# Fitting a nanobody to the aromatic face of a cold-shock protein

A lone tryptophan, set in a β-strand near several phenylalanines, was the most distinctive residue of this site. The target was a cold-shock protein from Gammaproteobacteria.

Target sequence: MERLTGKVKWFNDAKGLGFIKREEDSDVFVHYKSIACDGHKTLRKGQAVSFCLSDTDFGLQAIEVQIEKEAQLAASVSH

Starting nanobody: EVQLVESGGGVVQPGGSLRLSCVASRITVSEHDMAWYRQTPGNQRDWLATIGPGGETYYADSVKGRFTVSRDNAKNTVYLQMNSLRPEDTALYYCRDLDDGYWGQGTLVTVSS

This is the structural model for those sequences.
Amino acid sequence: MERLTGKVKWFNDAKGLGFIKREEDSDVFVHYKSIACDGHKTLRKGQAVSFCLSDTDFGLQAIEVQIEKEAQLAASVSH
Amino acid sequence: EVQLVESGGGVVQPGGSLRLSCVASRITVSEHDMAWYRQTPGNQRDWLATIGPGGETYYADSVKGRFTVSRDNAKNTVYLQMNSLRPEDTALYYCRDLDDGYWGQGTLVTVSS
């Protein structure tokens, strides 16, 4: 499935929900259960992320959300 | 069963204002993240604004500065004040309970000269 990129617009840690800002399209909802990480499933404002869209008639949600800033930083350090 | 009932839609001229209401039942709006979305034919519903339990508000860039989300806890009602309306704001407007995923039936806003 096509992966999209965006930045976290806001995320409510207590409830595990928030929105991701997209470059060319409307903001998309994200639930903490859709964050693809091993530890605490949380996001912070400004984090670069990649994700897939869950295509429903009643709304878009981000799924398989990955934090790209951490991966980018880790790769940069490795050089 | 949670019910969200939107009202206040109508026909307005460009530059005009409308205030939408979303009356909730079976939930307390001051305990949930409540949001407004809109939808044009053939498109997905676009998020516009959210008001959280602490009164914190968030807006999509396309409406920031023109739309204001608020609530009246005594009436268990969420509002969307829409100012400086443009033809591209023409859409079906929905209230959503983000905590539980429930949607209202929508209220139509038409901005036309």

All structures and binding effects here were computed, and only experiments could confirm them. A script chose the substitutions, and each mutant was built on and compared with the current lead, meaning the best design so far. Initially that was the starting nanobody, which could not be placed reliably on the target. Numbering runs sequentially along each chain, without an antibody scheme.

## 1. G54E

G54E, in CDR2, was predicted to weaken binding. It replaced a flexible glycine with an acidic side chain, but neither version had a dependable pose, so no contact could explain the drop.

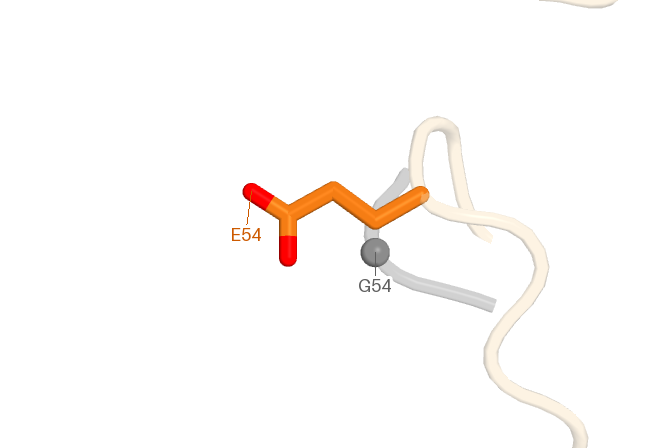
G54E, with the old side chain gray and the new one orange; target residues, blue elsewhere, are too distant to be drawn. In every panel, a dashed line is a polar contact in that particular model; the text counts only contacts that most of the models share.

## 2. Y59N, L98F and D99Y

Computed binding went down with Y59N, L98F and D99Y. CDR2 lost an aromatic ring while CDR3 gained two, and the binding mode remained uncertain. Simply offering more CDR3 rings to an aromatic target did not help in this combination.

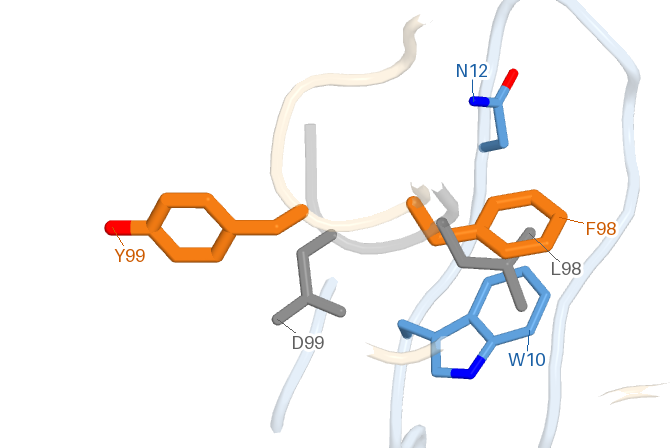
L98F and D99Y near target Trp10 and Asn12, with the old binder laid onto the new pose.

## 3. E31R, Y58N and L98V

The mutant carrying E31R, Y58N and L98V was predicted to bind more weakly. It reversed a CDR1 charge and shrank a side chain in each of the other loops. Without a trustworthy pose, the cause stayed open.

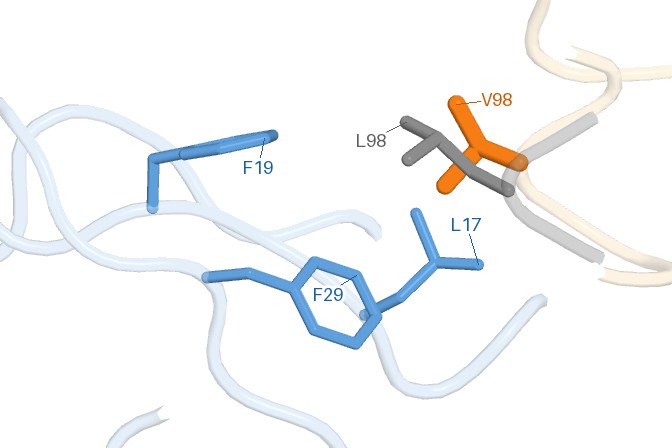
L98V with target Leu17, Phe19 and Phe29.

## 4. D99S

Predicted binding was weaker with D99S. Trading this CDR3 carboxylate for a small, neutral hydroxyl was not enough to settle the nanobody on the target.

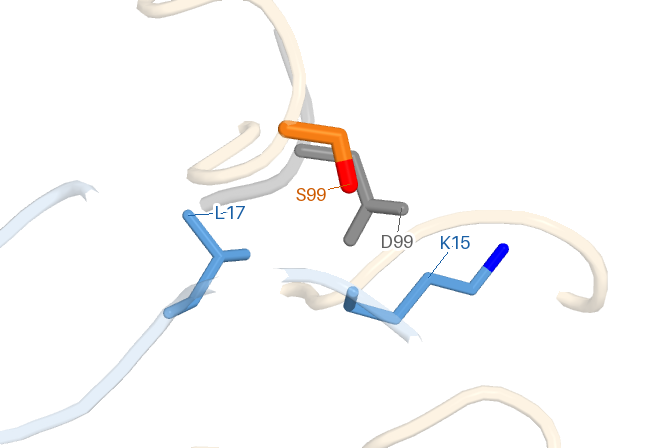
D99S with target Lys15 and Leu17.

## 5. T50S, Y59L and R96Q

Together, T50S, Y59L and R96Q lowered computed binding. They trimmed two CDR2 side chains and removed a positive charge from CDR3, but the complex was too uncertain to interpret.

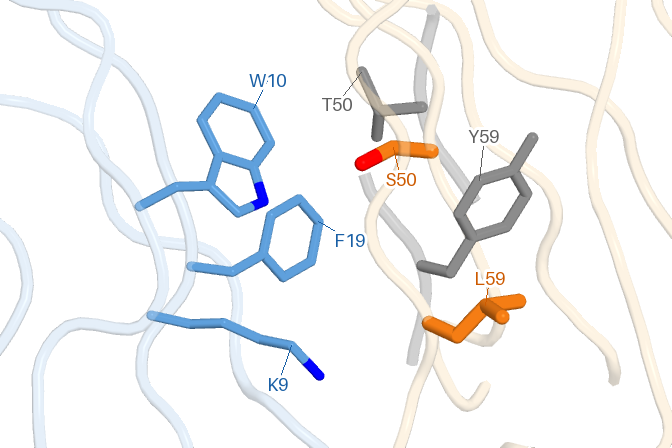
T50S and Y59L with target Lys9, Trp10 and Phe19.

## 6. D99L

D99L was predicted to weaken binding. Hydrophobic leucine, like serine before it, left the pose unresolved, suggesting that removing the charge at binder position 99 was insufficient by itself.

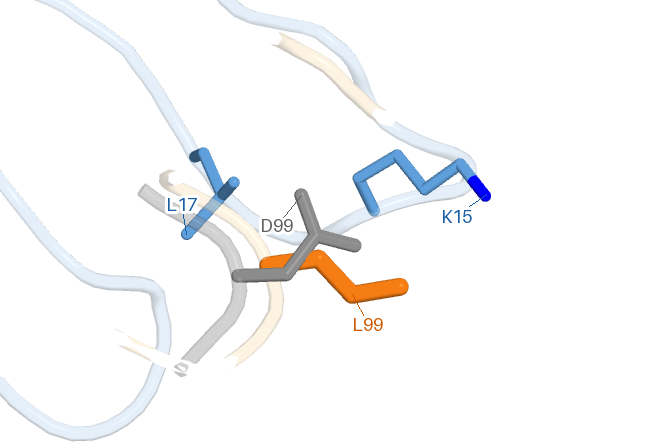
D99L with target Lys15 and Leu17.

## 7. H32D

With H32D, computed binding fell. The substitution made a run of three acidic residues in CDR1, though there were no reliable contacts to show whether charge was responsible.

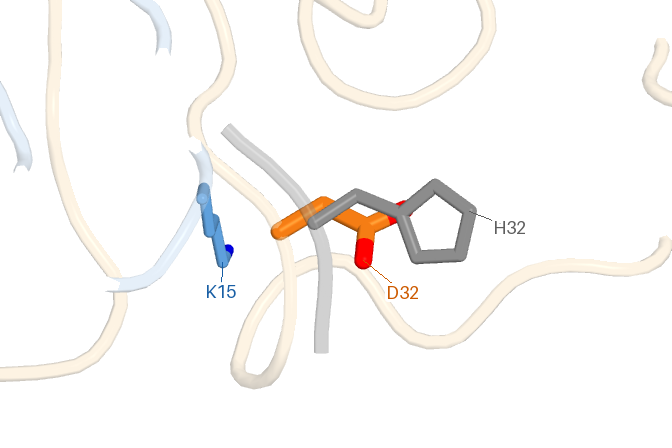
H32D with target Lys15.

## 8. E31K, E56N and D99N

E31K, E56N and D99N gave weaker predicted binding. Each CDR lost an acid, yet this broad shift toward positive charge produced no convincing pose. The starting nanobody remained the current lead.

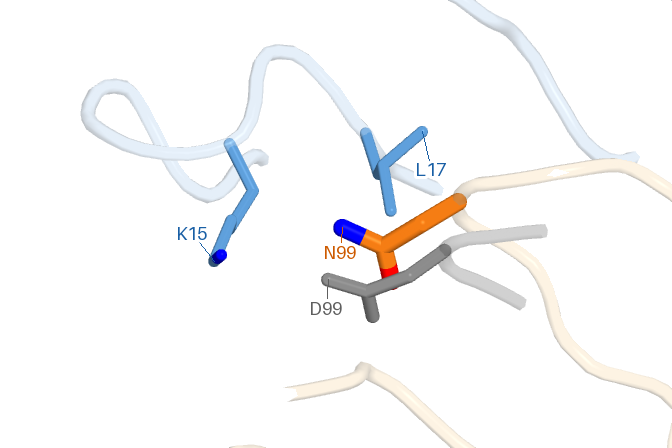
D99N with target Lys15 and Leu17.

## 9. D33N, Y58H and D99S

The D33N, Y58H and D99S mutant was predicted to bind more tightly and became the current lead. The nanobody now had a credible pose. Its Asn33 in CDR1 rested against target Leu17, its His58 in CDR2 lay against target Trp10, and its Ser99 in CDR3 just grazed target Leu17.

Two aspartates had thus become neutral residues beside a hydrophobic side chain, which plausibly reduced the cost of shedding water there. No single substitution could take the credit, however. D99S alone had lowered computed binding, so it either depended on its partners or was carried along by them.

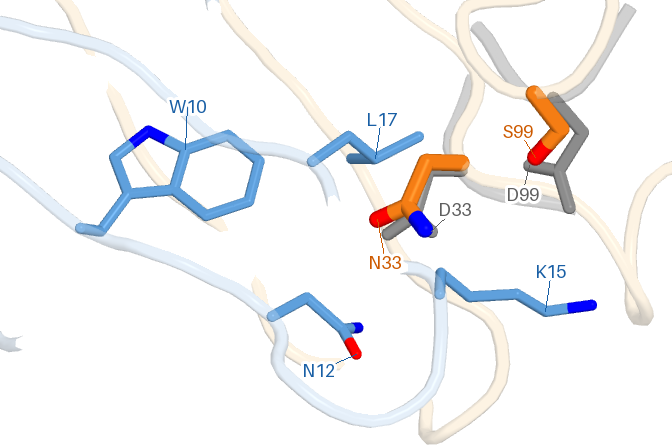
D33N and D99S with target Trp10, Asn12, Lys15 and Leu17.

## 10. P53R, R96N and L98F

P53R, R96N and L98F were predicted to weaken binding greatly, and the pose became unreliable. In the current lead, binder Pro53 touched target Lys15, binder Arg96 hydrogen-bonded to the backbone of target Phe58, and binder Leu98 nestled among target Leu17, Phe19 and Phe29.

Any of the three could have hurt. Arginine may have been repelled by the lysine, asparagine may have been too short to reach the backbone, and phenylalanine may have crowded the hydrophobic patch.

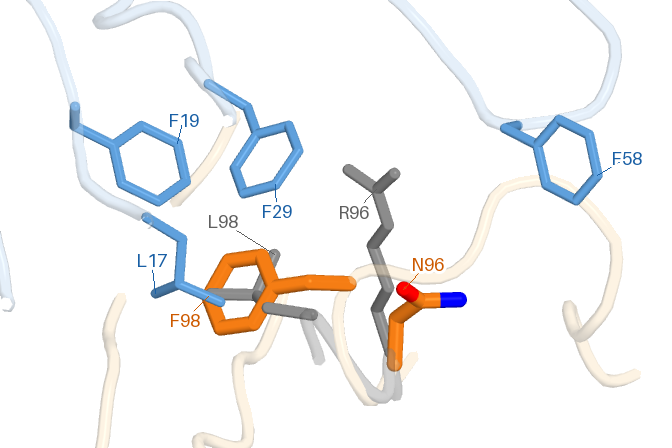
L98F and R96N with target Leu17, Phe19, Phe29 and Phe58, the mutant laid onto the earlier design's pose.

## 11. Y59R, L98G and G101Y

Computed binding dropped sharply with Y59R, L98G and G101Y, and no dependable pose survived. Binder Tyr59 had used its backbone to hydrogen-bond to target Lys9, while binder Gly101 had only brushed target Phe58. Deleting the Leu98 side chain from the binder's hydrophobic contact was a likely culprit, although it was not tested alone.

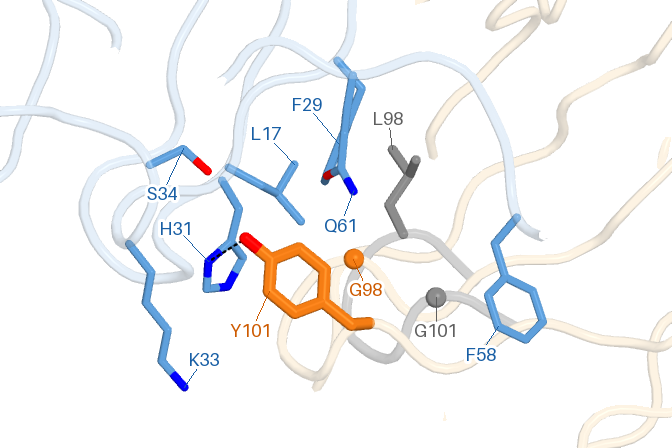
L98G and G101Y with target residues including Leu17, Phe29, His31 and Phe58.

## 12. P53H, R96M and S99F

The P53H, R96M and S99F mutant was predicted to bind far more weakly, with its placement in doubt. Methionine could not reproduce an arginine side chain's hydrogen bond to the target Phe58 backbone. Bulky rings also replaced the binder's proline beside target Lys15 and its serine beside target Leu17, so crowding may have contributed.

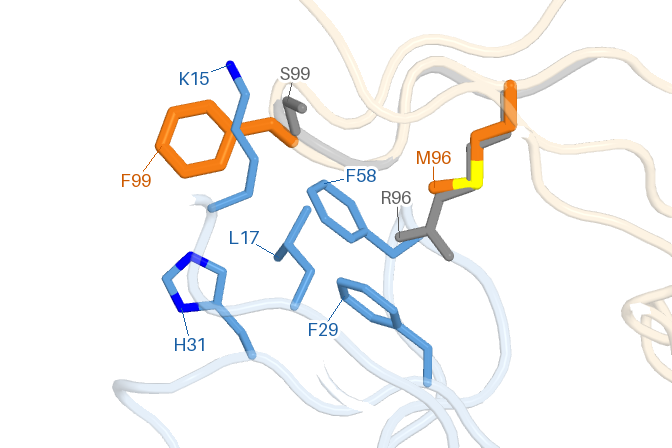
S99F and R96M with target Lys15, Leu17, Phe29, His31 and Phe58.

## 13. N33W, E56Q and R96S

Predicted binding was much weaker after N33W, E56Q and R96S, and the defined pose was lost. Tryptophan may have been too large for the place binder Asn33 held against target Leu17. The other substitutions altered hydrogen-bonding partners of target Asn12 and the target Phe58 backbone. Every mutant replacing binder Arg96 had fared badly, though always with other substitutions present.

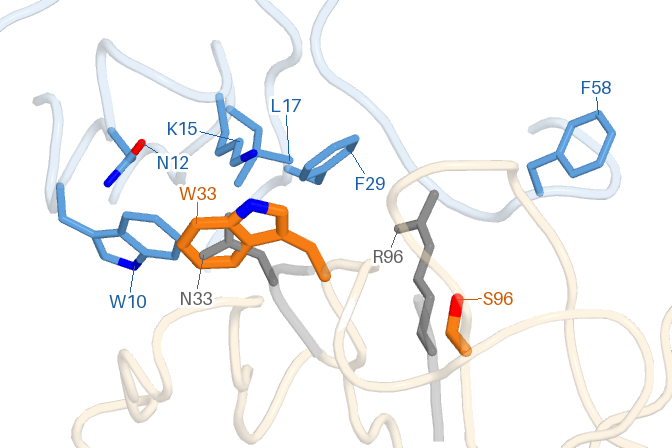
N33W and R96S with target residues including Trp10, Asn12, Leu17 and Phe58.

## 14. L98I, S99H and G101E

L98I, S99H and G101E sent computed binding steeply down and left the pose uncertain. Isoleucine branches closer to the backbone than leucine and may have fitted target Leu17, Phe19 and Phe29 poorly. Equally, the larger residues at binder positions 99 and 101 may have disturbed the loop where it had skimmed target Leu17 and Phe58.

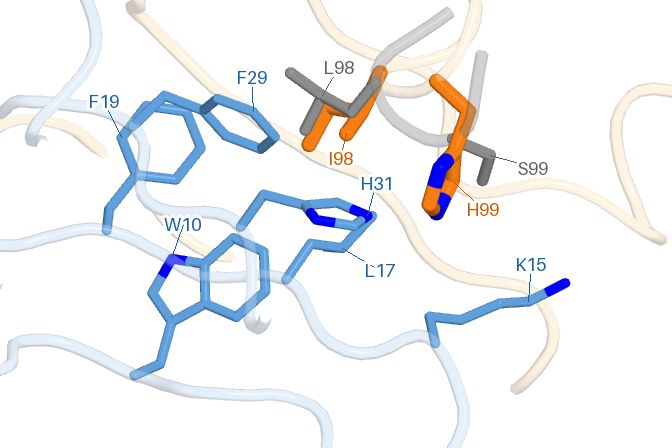
L98I and S99H with target residues including Trp10, Leu17, Phe19 and Phe29.

## 15. H58F

H58F alone was predicted to weaken binding greatly. Binder His58 had leaned on target Trp10, whereas the phenylalanine version could not be placed with confidence. An aromatic ring was apparently not enough, and histidine's smaller size or polarity may have mattered. Mutant 9 stayed the current lead.

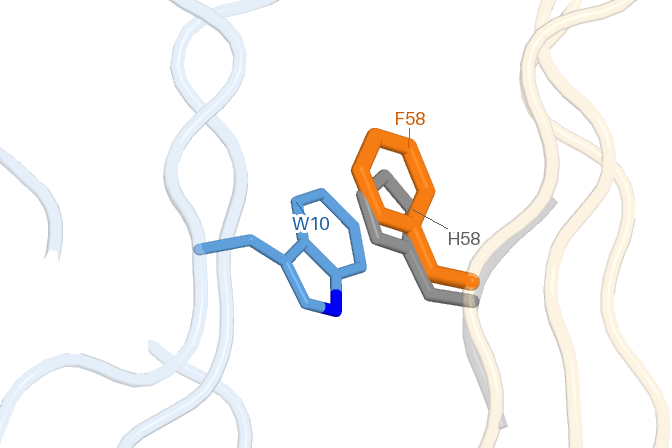
H58F with target Trp10.

## 16. G101P

G101P was predicted to strengthen binding and was carried forward. Where glycine had made only glancing contact with target Phe58, binder Pro101 sat against both Asp57 and Phe58 in that target loop.

Other binder residues gained contacts too: Arg96 pressed against target Phe58, Leu98 reached target Trp10, and framework Trp103 hydrogen-bonded to the backbone of target Asp57. Proline probably supplied a compact nonpolar surface while holding CDR3 in a shape that suited the site.

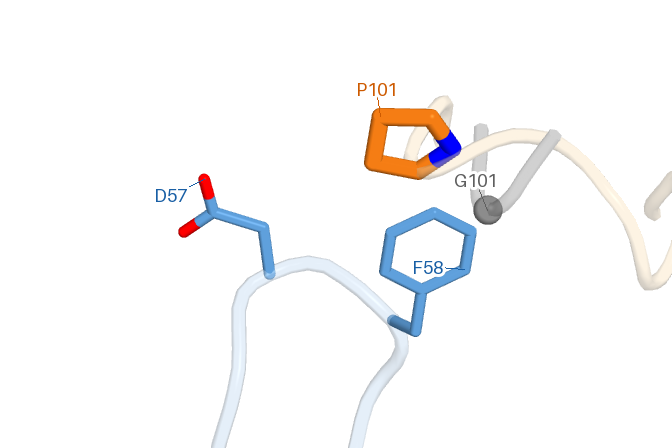
G101P with target Asp57 and Phe58.

## 17. Y59R, S99T and D100V

Y59R, S99T and D100V lowered computed binding and were discarded. Binder Arg59 kept the backbone hydrogen bond to target Lys9. Like their predecessors, binder Thr99 lightly touched target Leu17 and Phe58, and binder Val100 grazed the latter.

The visible loss lay elsewhere, as binder Leu98 no longer met target Trp10. A small CDR3 shift, perhaps caused by the two β-branched residues, could have accounted for it.

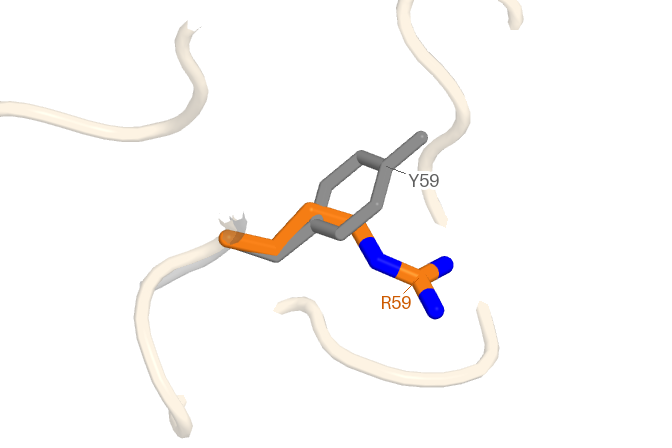
Y59R, with no target residue near enough to be drawn.

## 18. G52E, G54E and D100E

With G52E, G54E and D100E, computed binding went up, making this mutant the current lead. Neither CDR2 glycine had held a consistent target contact. Now binder Glu52 lay against target Trp10 and Asn12, and both Glu52 and Glu54 hydrogen-bonded to that asparagine, while binder Glu56 lost its own bond to it. Binder Glu100, like the aspartate, hardly touched target Phe58.

The contacts pointed to CDR2, where carboxylates could accept hydrogen bonds from the target's amide, but no substitution was isolated. G54E alone had weakened predicted binding in the starting nanobody, so any benefit probably depended on its new surroundings.

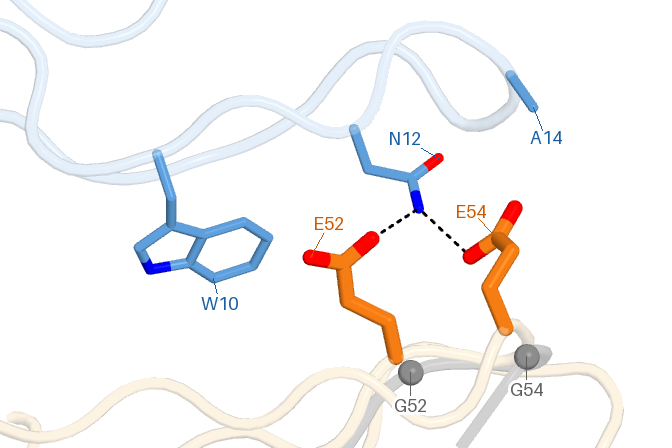
G52E and G54E with target Trp10, Asn12 and Ala14.

## 19. H58F

In this background, the H58F mutant was predicted to bind more weakly and was not kept. Phenylalanine preserved the contact with target Trp10, and binder Tyr37 even gained one with target Phe19, so the contacts did not explain the decline. Histidine had nevertheless been preferred in two backgrounds.

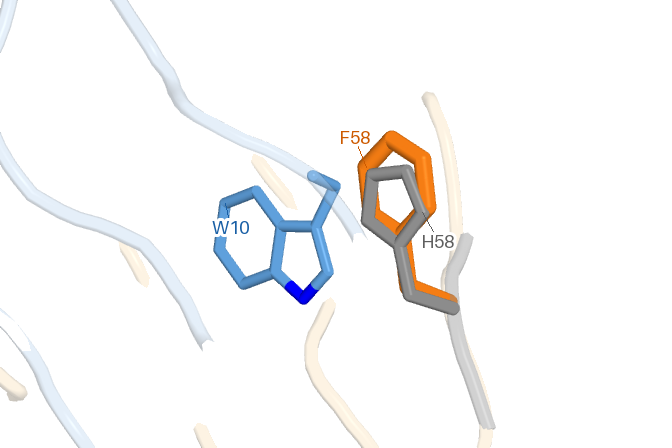
H58F beside target Trp10.

## The final design and what this target wants

Mutant 18 was the best overall, with a confidently modelled interface and far stronger predicted binding than the start. It carried D33N, G52E, G54E, Y58H, D99S, D100E and G101P.

Final nanobody: EVQLVESGGGVVQPGGSLRLSCVASRITVSEHNMAWYRQTPGNQRDWLATIEPEGETHYADSVKGRFTVSRDNAKNTVYLQMNSLRPEDTALYYCRDLSEPYWGQGTLVTVSS

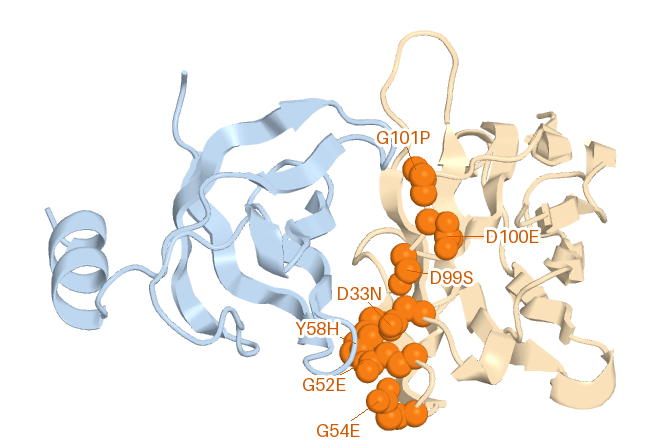
The final complex, with the target pale blue, the binder pale orange and side chains that differ from the start as orange spheres.

The predictions favored surrounding target Trp10 with binder Trp47, Thr50, Glu52, His58 and Leu98. That leucine also covered target Leu17, Phe19 and Phe29, with the binder's neutral Asn33 joining it on Leu17. At the target's Asp57 and Phe58 loop, they favored a compact proline at binder position 101, with Arg96 and Trp103 supplying packing and hydrogen bonds to the target backbone.

Polar contacts completed the interface. Binder Glu52 and Glu54 engaged target Asn12, framework Asp46 hydrogen-bonded to target Ser26, and framework Asp61 formed salt bridges with target Lys9 and Lys21. Binder Glu31 and Tyr59 used their backbones to bond to target Lys15 and Lys9, respectively.

The clearest thing to avoid in the binder was phenylalanine at position 58. Replacing Arg96 or Leu98, or adding bulk at 33, 53 or 99, was also disfavored, though mostly on evidence from combined substitutions. Overall, the predictions favored snug, modestly sized CDR side chains over the hydrophobic face, small neutral residues beside target Leu17, and acids where an amide or lysine could partner them.